The target was a SnoaL-like domain-containing protein from Sorangium cellulosum.

Target sequence: MDVKEPHQMNAIFADAFNAGDLDRIMALYEPGAVLAPAPGQRAAGAPAIREAIGALLALRGRMASKNNYCMQAGDIALLQGEWRLSFVGPDGEEVTETARSAEVVRRQPDGTWRYVLDHPAGDDTPR

Starting nanobody, numbered sequentially: DVQLVESGGGLVQPGGSLRLSCAASESVLLFVLLAWYRQGPGEQRELVAVIGVAGSIRYADSVKGRFTISRDNAKNMVYLLMSNLRPEDTAVYYCNRDRNGPWGQGTQVTVSS

Folding the sequences together gives this model.
């Protein structure tokens, strides 16, 4: 999987998520990346990120994501995404969650891009 | 796998308050939706309150305005503050991230005069 432009990262994540393809999602992260899914929570490194993404996939939901902006400086880009996750909730009713994310992505030696920092609730303060 | 342990139940008079706690054995709160359910004698388990990864909150109509769900991500805890309790709130209360289980033992709340 090759992401050639940084602004495409969040949409490609959503495609891999909707496919339920954990290996494809993990390929979007650097091995030493940090995922901060909620205030006070961190999943640092591939094993922790894999566990966290697996739990999210277990909701069997559908994600829509778009990129609001991309500020690139050389091999680093700051992204803001806007995502919507819909799934069958605890009472059998459909639940929708939305948020704006903040991500730092880095260009790899082969020209593709990967997440370095991923903050799905980017409107909130990380800890 | 992750274990969720409920606590804080007890016997309380009508109009009283209790705070239930749901403790996770691992960092299950990183990406999951957490919910409180309850089951009265001979009844089906029903949803009480939901708190999602992005902080969205939803309550069953029967508890709106009386119950408050919250989470402390640093402690891997979810709470249910129950106020103005009524006899019909008597049930075993469970927390879970998934409506299909597995379920813990729950914590008993009994509201009686």
């Amino acid at each position: 999987m090759d992401v050639k432009e940084p602004h495409q990262m969040n949409a490609i994540f959503a495609d891999a998520f909707n496919a339920g393809d954990l290996d494809r999602i993990m390929a979007l992260y650097e091995p030493g990346a940090v995922l901060a899914p909620a205030p006070g929570q961190r999943a640092a490194g591939a094993p922790a990120i894999r566990e966290a993404i697996g739990a999210l996939l277990a909701l069997r939901g559908r994600m829509a994501s778009k990129n609001n902006y991309c500020m690139q400086a050389g091999d680093i880009a700051l992204l803001q995404g806007e995502w919507r996750l819909s799934f069958v909730g605890p009472d059998g009713e459909e639940v929708t969650e939305t948020a704006r994310s903040a991500e730092v992505v880095r260009r790899q030696p082969d020209g593709t891009w990967r997440y370095v920092l991923d903050h799905p609730a980017g409107d909130d303060t990380p800890r | 796998d992750v274990q969720l342990v409920e606590s804080g139940g007890g016997l309380v008079q009508p109009g009283g308050s209790l705070r239930l706690s749901c403790a996770a054995s691992e960092s299950v709160l990183l990406f999951v939706l957490l919910a409180w359910y309850r089951q009265g004698p001979g009844e089906q388990r029903e949803l009480v309150a939901v708190i999602g990864v992005a902080g969205s909150i939803r309550y069953a109509d029967s508890v709106k305005g009386r119950f408050t769900i919250s989470r402390d991500n640093a402690k891997n805890m979810v709470y249910l503050l129950m106020s103005n309790l009524r006899p019909e709130d008597t049930a075993v209360y469970y927390c879970n991230r998934d409506r299909n289980g597995p379920w813990g033992q729950g914590t008993q709340v009994t509201v009686s005069s």

All structures and binding changes here came from computational prediction, not measurement.

The first variant was L30→W, at a CDR1 leucine with no lasting target contact. According to the prediction, it made the binder no better or worse at holding the target. Tryptophan lay against target P37, R42, A43 and A52, so there was apparently room for a large ring but little reward. Leucine stayed.

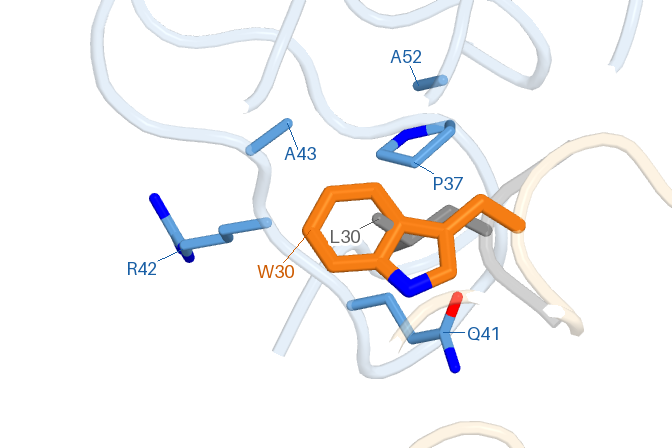
L30→W near target P37, R42, A43 and A52, with the old side chain gray, the new one orange and the target blue. Throughout, dashed lines are the polar contacts of just the one model drawn; a bond that most other predictions lack is treated as absent in the text.

Next came L33→F in CDR1 with S56→N and R58→Y in CDR2. L33 had rested on target F87 and P90, S56 had grazed target E97, and R58 had formed a salt bridge with target D91. The variant behaved as a compromised binder in the model and was dropped. No reliable pose emerged, leaving the cause unclear.

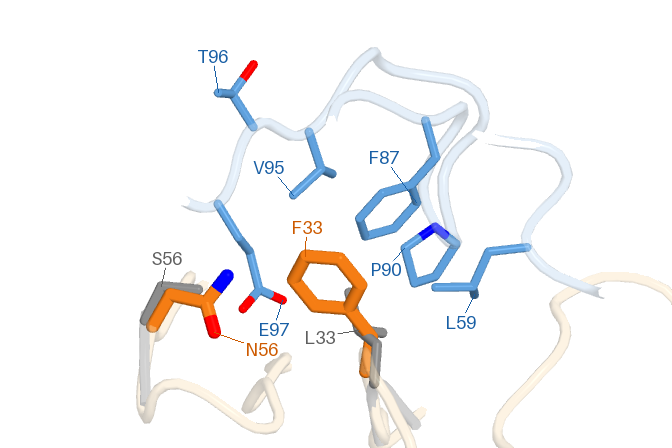
L33→F and S56→N laid onto the earlier pose, near target F87, P90 and E97.

R99→P replaced a CDR3 arginine that leaned on target P90. Predicted binding improved, and this became the best design so far. Proline made no persistent contact itself, but binder V53 now met target L56. Proline restricts the backbone, so it may have steadied CDR3.

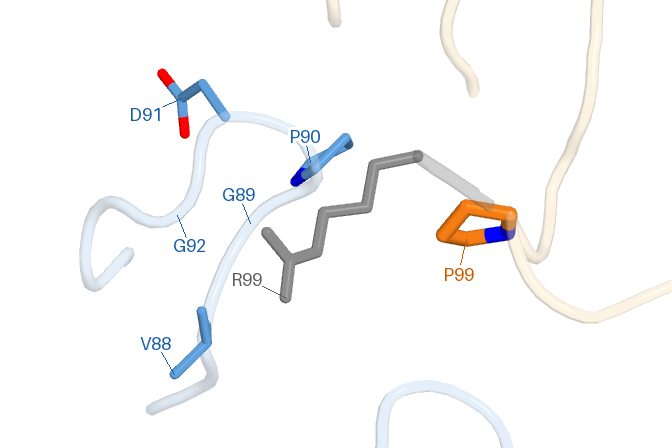
R99→P beside the target loop from V88 to G92.

L29→G removed a CDR1 side chain that by then sat against target P37, Q41 and A43. The prediction had this binder holding the target less well, so leucine was kept. Glycine lost those contacts, although binder S56 reached target E97. Less buried surface and a floppier loop were plausible costs.

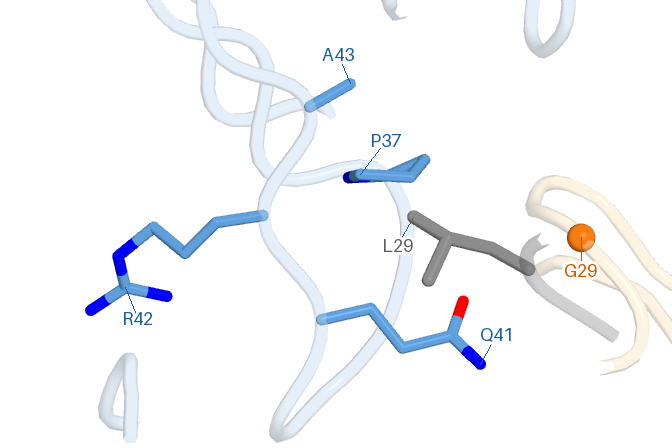
L29→G near target P37, Q41 and A43.

L30→V shortened a leucine that only brushed target Q41. The variant was modelled as a weaker binder and discarded. Valine touched target P37 and Q41, so the contacts did not explain the loss. Unlike leucine and tryptophan, valine branches right beside the backbone, which may have suited this loop poorly.

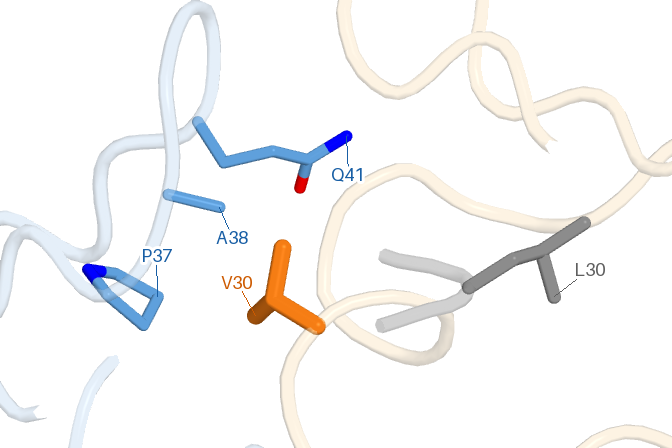
L30→V near target P37, A38 and Q41, with the old binder laid onto the new pose.

G52→L added a side chain in CDR2, where glycine had scarcely reached target E97. Computed binding improved, and the substitution was carried forward. Leucine covered target V95 and E97, while binder V53 gained target L85 and F87, and binder L30 gained target Q41. It probably filled a gap over the target's strands, where even glutamate offers a nonpolar stem.

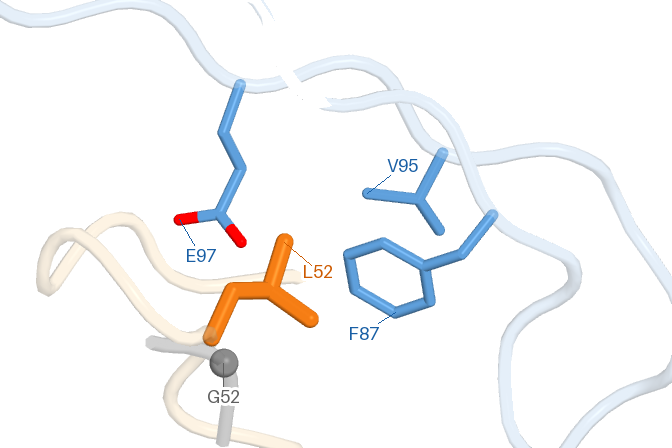
G52→L among target F87, V95 and E97.

F31→M, L52→Y and V53→H were tried together. In CDR1, F31 had contacted target L35, P37, A52 and L56. L52 had covered target V95 and E97, and V53 had touched target L56, L85 and F87 while hydrogen bonding to E97 through its backbone. According to the prediction, the trio made the binder worse at holding the target, and it was dropped. The pose shifted: methionine lost hold, tyrosine lay on target F87, G89, P90 and V95, and histidine kept only target L56. Disrupted hydrophobic packing seemed likely, though no one substitution could be blamed.

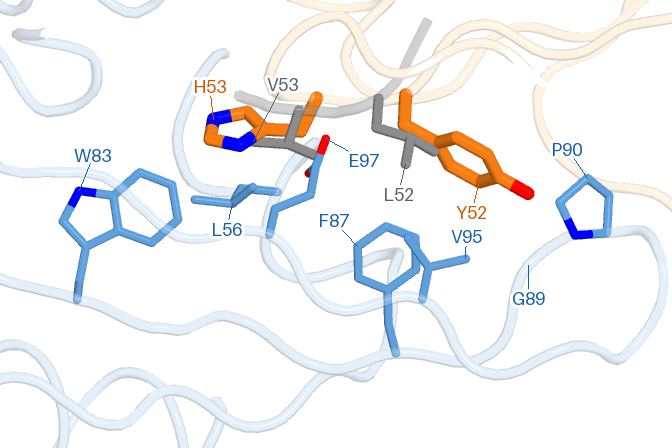
V53→H and L52→Y near target L56, F87, P90, V95 and E97.

L52→M alone exchanged the leucine over target V95 and E97 for an unbranched chain. It behaved as a poorer binder in the model, so leucine remained. Methionine kept both contacts and added target F87, and binder S56 hydrogen bonded to target E97. However, binder V53 lost its backbone bond to that glutamate and binder A54 left target W83, suggesting that leucine positioned its neighbours better.

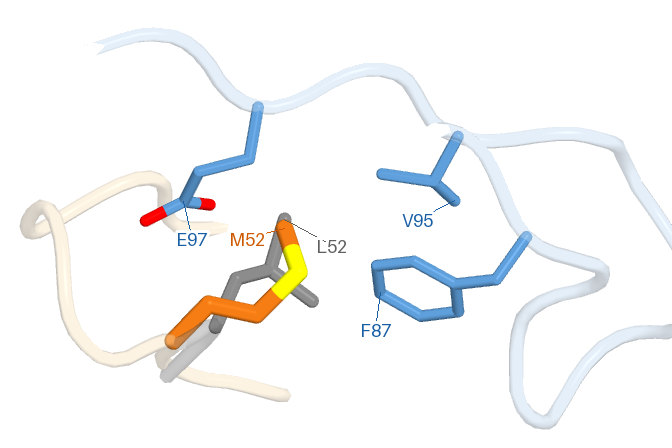
L52→M among target F87, V95 and E97.

The next variant combined V28→N and L33→V in CDR1 with A54→L in CDR2. V28 had skimmed target Q41, L33 had touched target L59 and F87, and A54 had met target W83 and bonded through its backbone to E97. Binding was predicted to improve, and all three were kept. N28 and nearby binder S27 hydrogen bonded to target E51. V33 retained its predecessor's contacts and added target P90, which now met binder A35 in place of Y37. L54 kept alanine's partners. The new polar bonds or a fuller fit against the tryptophan could have helped, but their effects were not separated.

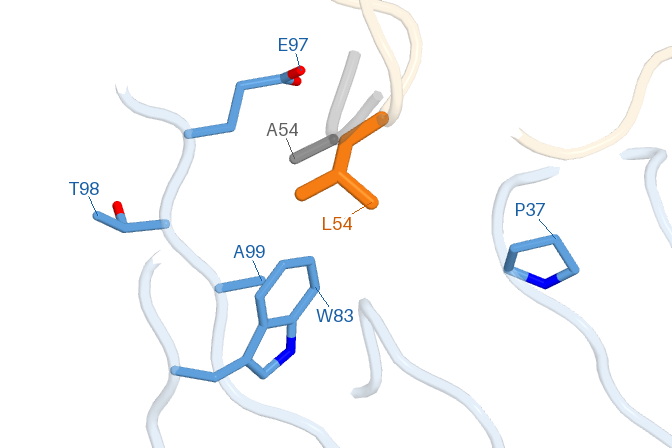
A54→L near target W83 and E97.

L54→N put a polar group in place of the leucine against target W83. The prediction made this binder worse at holding the target, and leucine stayed. Asparagine kept the backbone bond to target E97 and bonded to the backbone of target T98, but left W83. Binder V53 also lost target L56, and binder S27 its backbone bond to target E51. The new hydrogen bond apparently could not repay the lost packing.

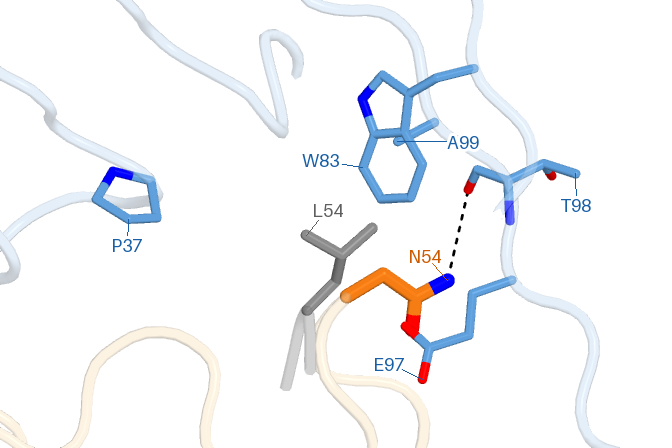
L54→N near target W83, E97 and T98.

S27→H, V53→K and R97→L spanned all three CDRs. S27 had hydrogen bonded to target E51, V53 had nestled among target L56, L85, F87 and E97, and binder R97 had lightly touched target A55. The variant was modelled as a severely compromised binder and rejected. Its pose was uncertain. Burying a charged lysine in a greasy patch was one possible cause.

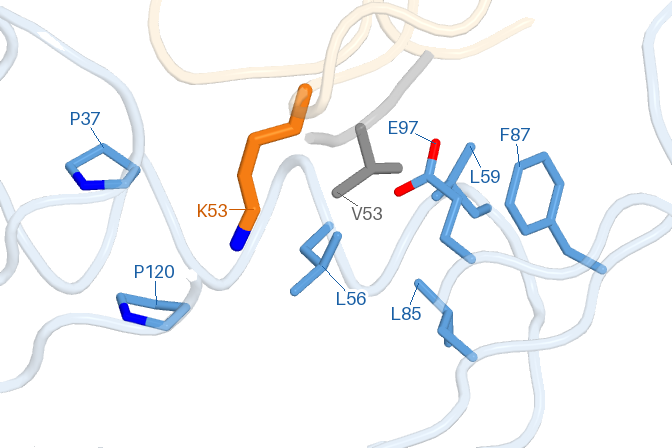
V53→K near target L56, L85, F87 and E97.

V32→L, V50→I and L54→Y each added bulk. V32 in CDR1 had grazed target A55, V50 in CDR2 had rested on target P90, and L54 had lain against target W83. Predicted binding was impaired, and none was kept. L32 reached target P37, A52 and L56, I50 added target F87, and Y54 spread to target P37, P120 and A121. But the pose moved, and binder S27 and N28 lost their bonds to target E51. The combined bulk may have pushed the binder out of place.

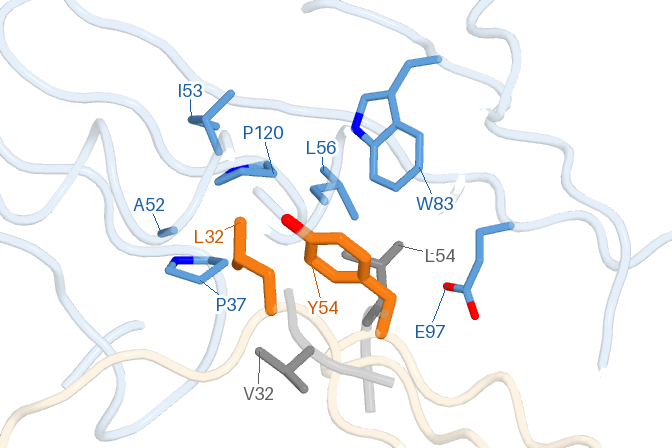
L54→Y and V32→L near target P37, A52, L56, W83 and P120.

E26→R and V50→L were then combined with L54→N. E26 in CDR1 had just reached target E51, V50 had touched target P90, and L54 had touched target W83. According to the prediction, they made the binder far worse at holding the target, and they were dropped. The model found no dependable pose. L54→N had already been unfavorable alone, and the larger loss suggested a further cost from one or both companions.

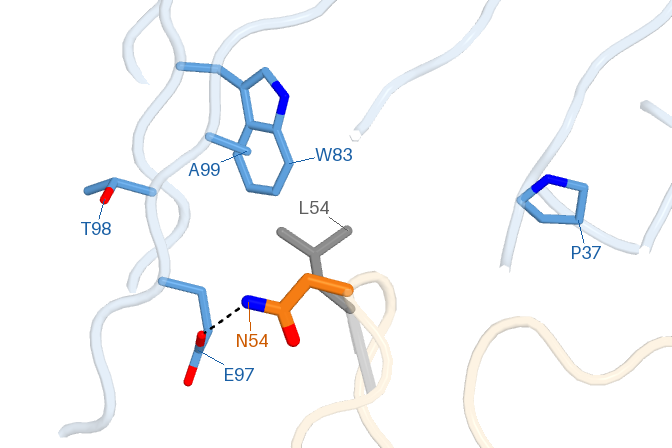
L54→N near target P37, W83 and E97.

L52→P replaced the leucine covering target V95 and E97. It behaved as a much weaker binder in the model and was discarded. Proline only grazed target E97, binder L54 gained target P37 and P120, and framework L47 lost target P90. Proline lacks both leucine's reach and a backbone NH, so it probably distorted CDR2 as well as uncovering V95.

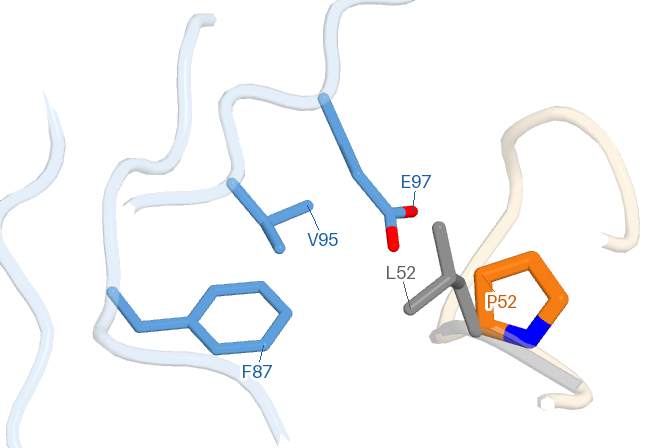
L52→P near target F87, V95 and E97.

S27→G removed a serine whose side chain and backbone both bonded to target E51. Computed binding was preserved, and the best design so far kept its serine. Glycine hardly met that glutamate, but binder N28 gained a backbone bond to it and binder F31 reached target P120, perhaps compensating.

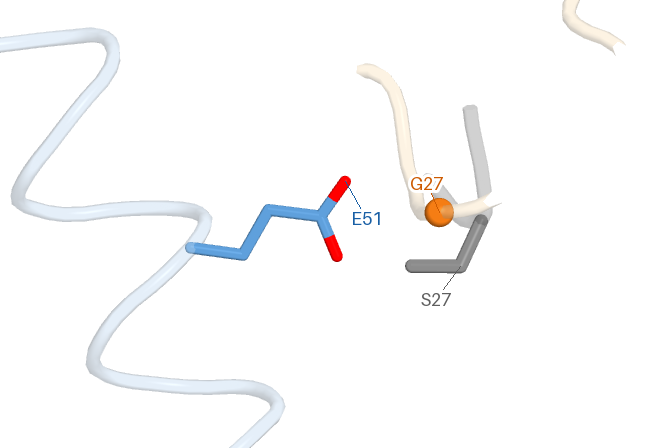
S27→G beside target E51.

V53→L and R58→N in CDR2 came with D98→N in CDR3. V53 had contacted target L56, L85, F87 and E97, R58 had paired with target D91, and binder D98 had lacked a stable partner. According to the prediction, the set made the binder better at holding the target, and it was kept. L53 traded target L85 and F87 for L59 while keeping its backbone bond to E97, and N58 gave up the salt bridge. N98 bonded to the backbone of target V88 and lay against G89 and P90. Its amide can donate a hydrogen bond where aspartate cannot, which may have helped, though no substitution was tested alone.

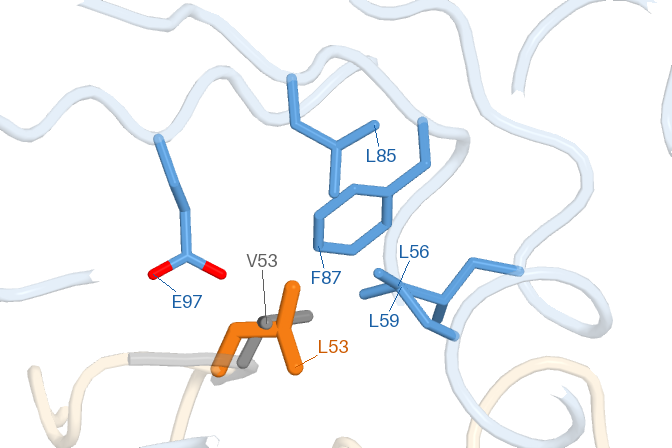
V53→L among target L56, L59, L85, F87 and E97.

That variant was the overall best, with a confidently modelled interface and far better predicted binding than the start. It carried V28→N, L33→V, G52→L, V53→L, A54→L, R58→N, D98→N and R99→P.

Final sequence: DVQLVESGGGLVQPGGSLRLSCAASESNLLFVVLAWYRQGPGEQRELVAVILLLGSINYADSVKGRFTISRDNAKNMVYLLMSNLRPEDTAVYYCNRNPNGPWGQGTQVTVSS

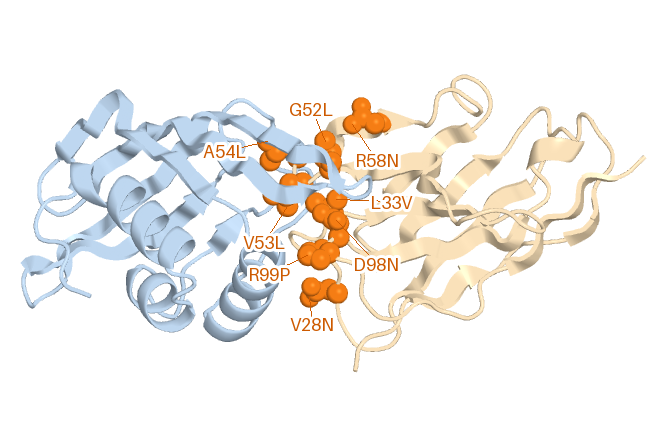
The final complex, with the target pale blue, the binder pale orange and side chains that differ from the start as orange spheres.

For this target, the predictions favored a mostly hydrophobic interface. Binder leucines at 52, 53 and 54 covered target V95, L56/L59 and W83 respectively, with the backbone at 53 and 54 bonding to target E97. In CDR1, L30, F31 and V33 covered target P37, Q41, A43, A52, L56, L59 and F87. Binder A35, L47 and V50 gathered around target P90, and P99 ended up against target A58 and L59. Asparagines supplied the polar contacts: binder 28 to target E51, 73 to the G40 backbone and 98 to the V88 backbone. The serine at 27 and the salt bridge from 58 appeared dispensable.

The predictions disfavored glycine at 29, valine at 30, glycine, methionine or proline at 52, and asparagine at 54. Combinations that put histidine or lysine at 53, or enlarged 32, 50 and 54 together, also fared poorly. Extra contacts often failed to help, especially when they came at the expense of existing packing and hydrogen bonds.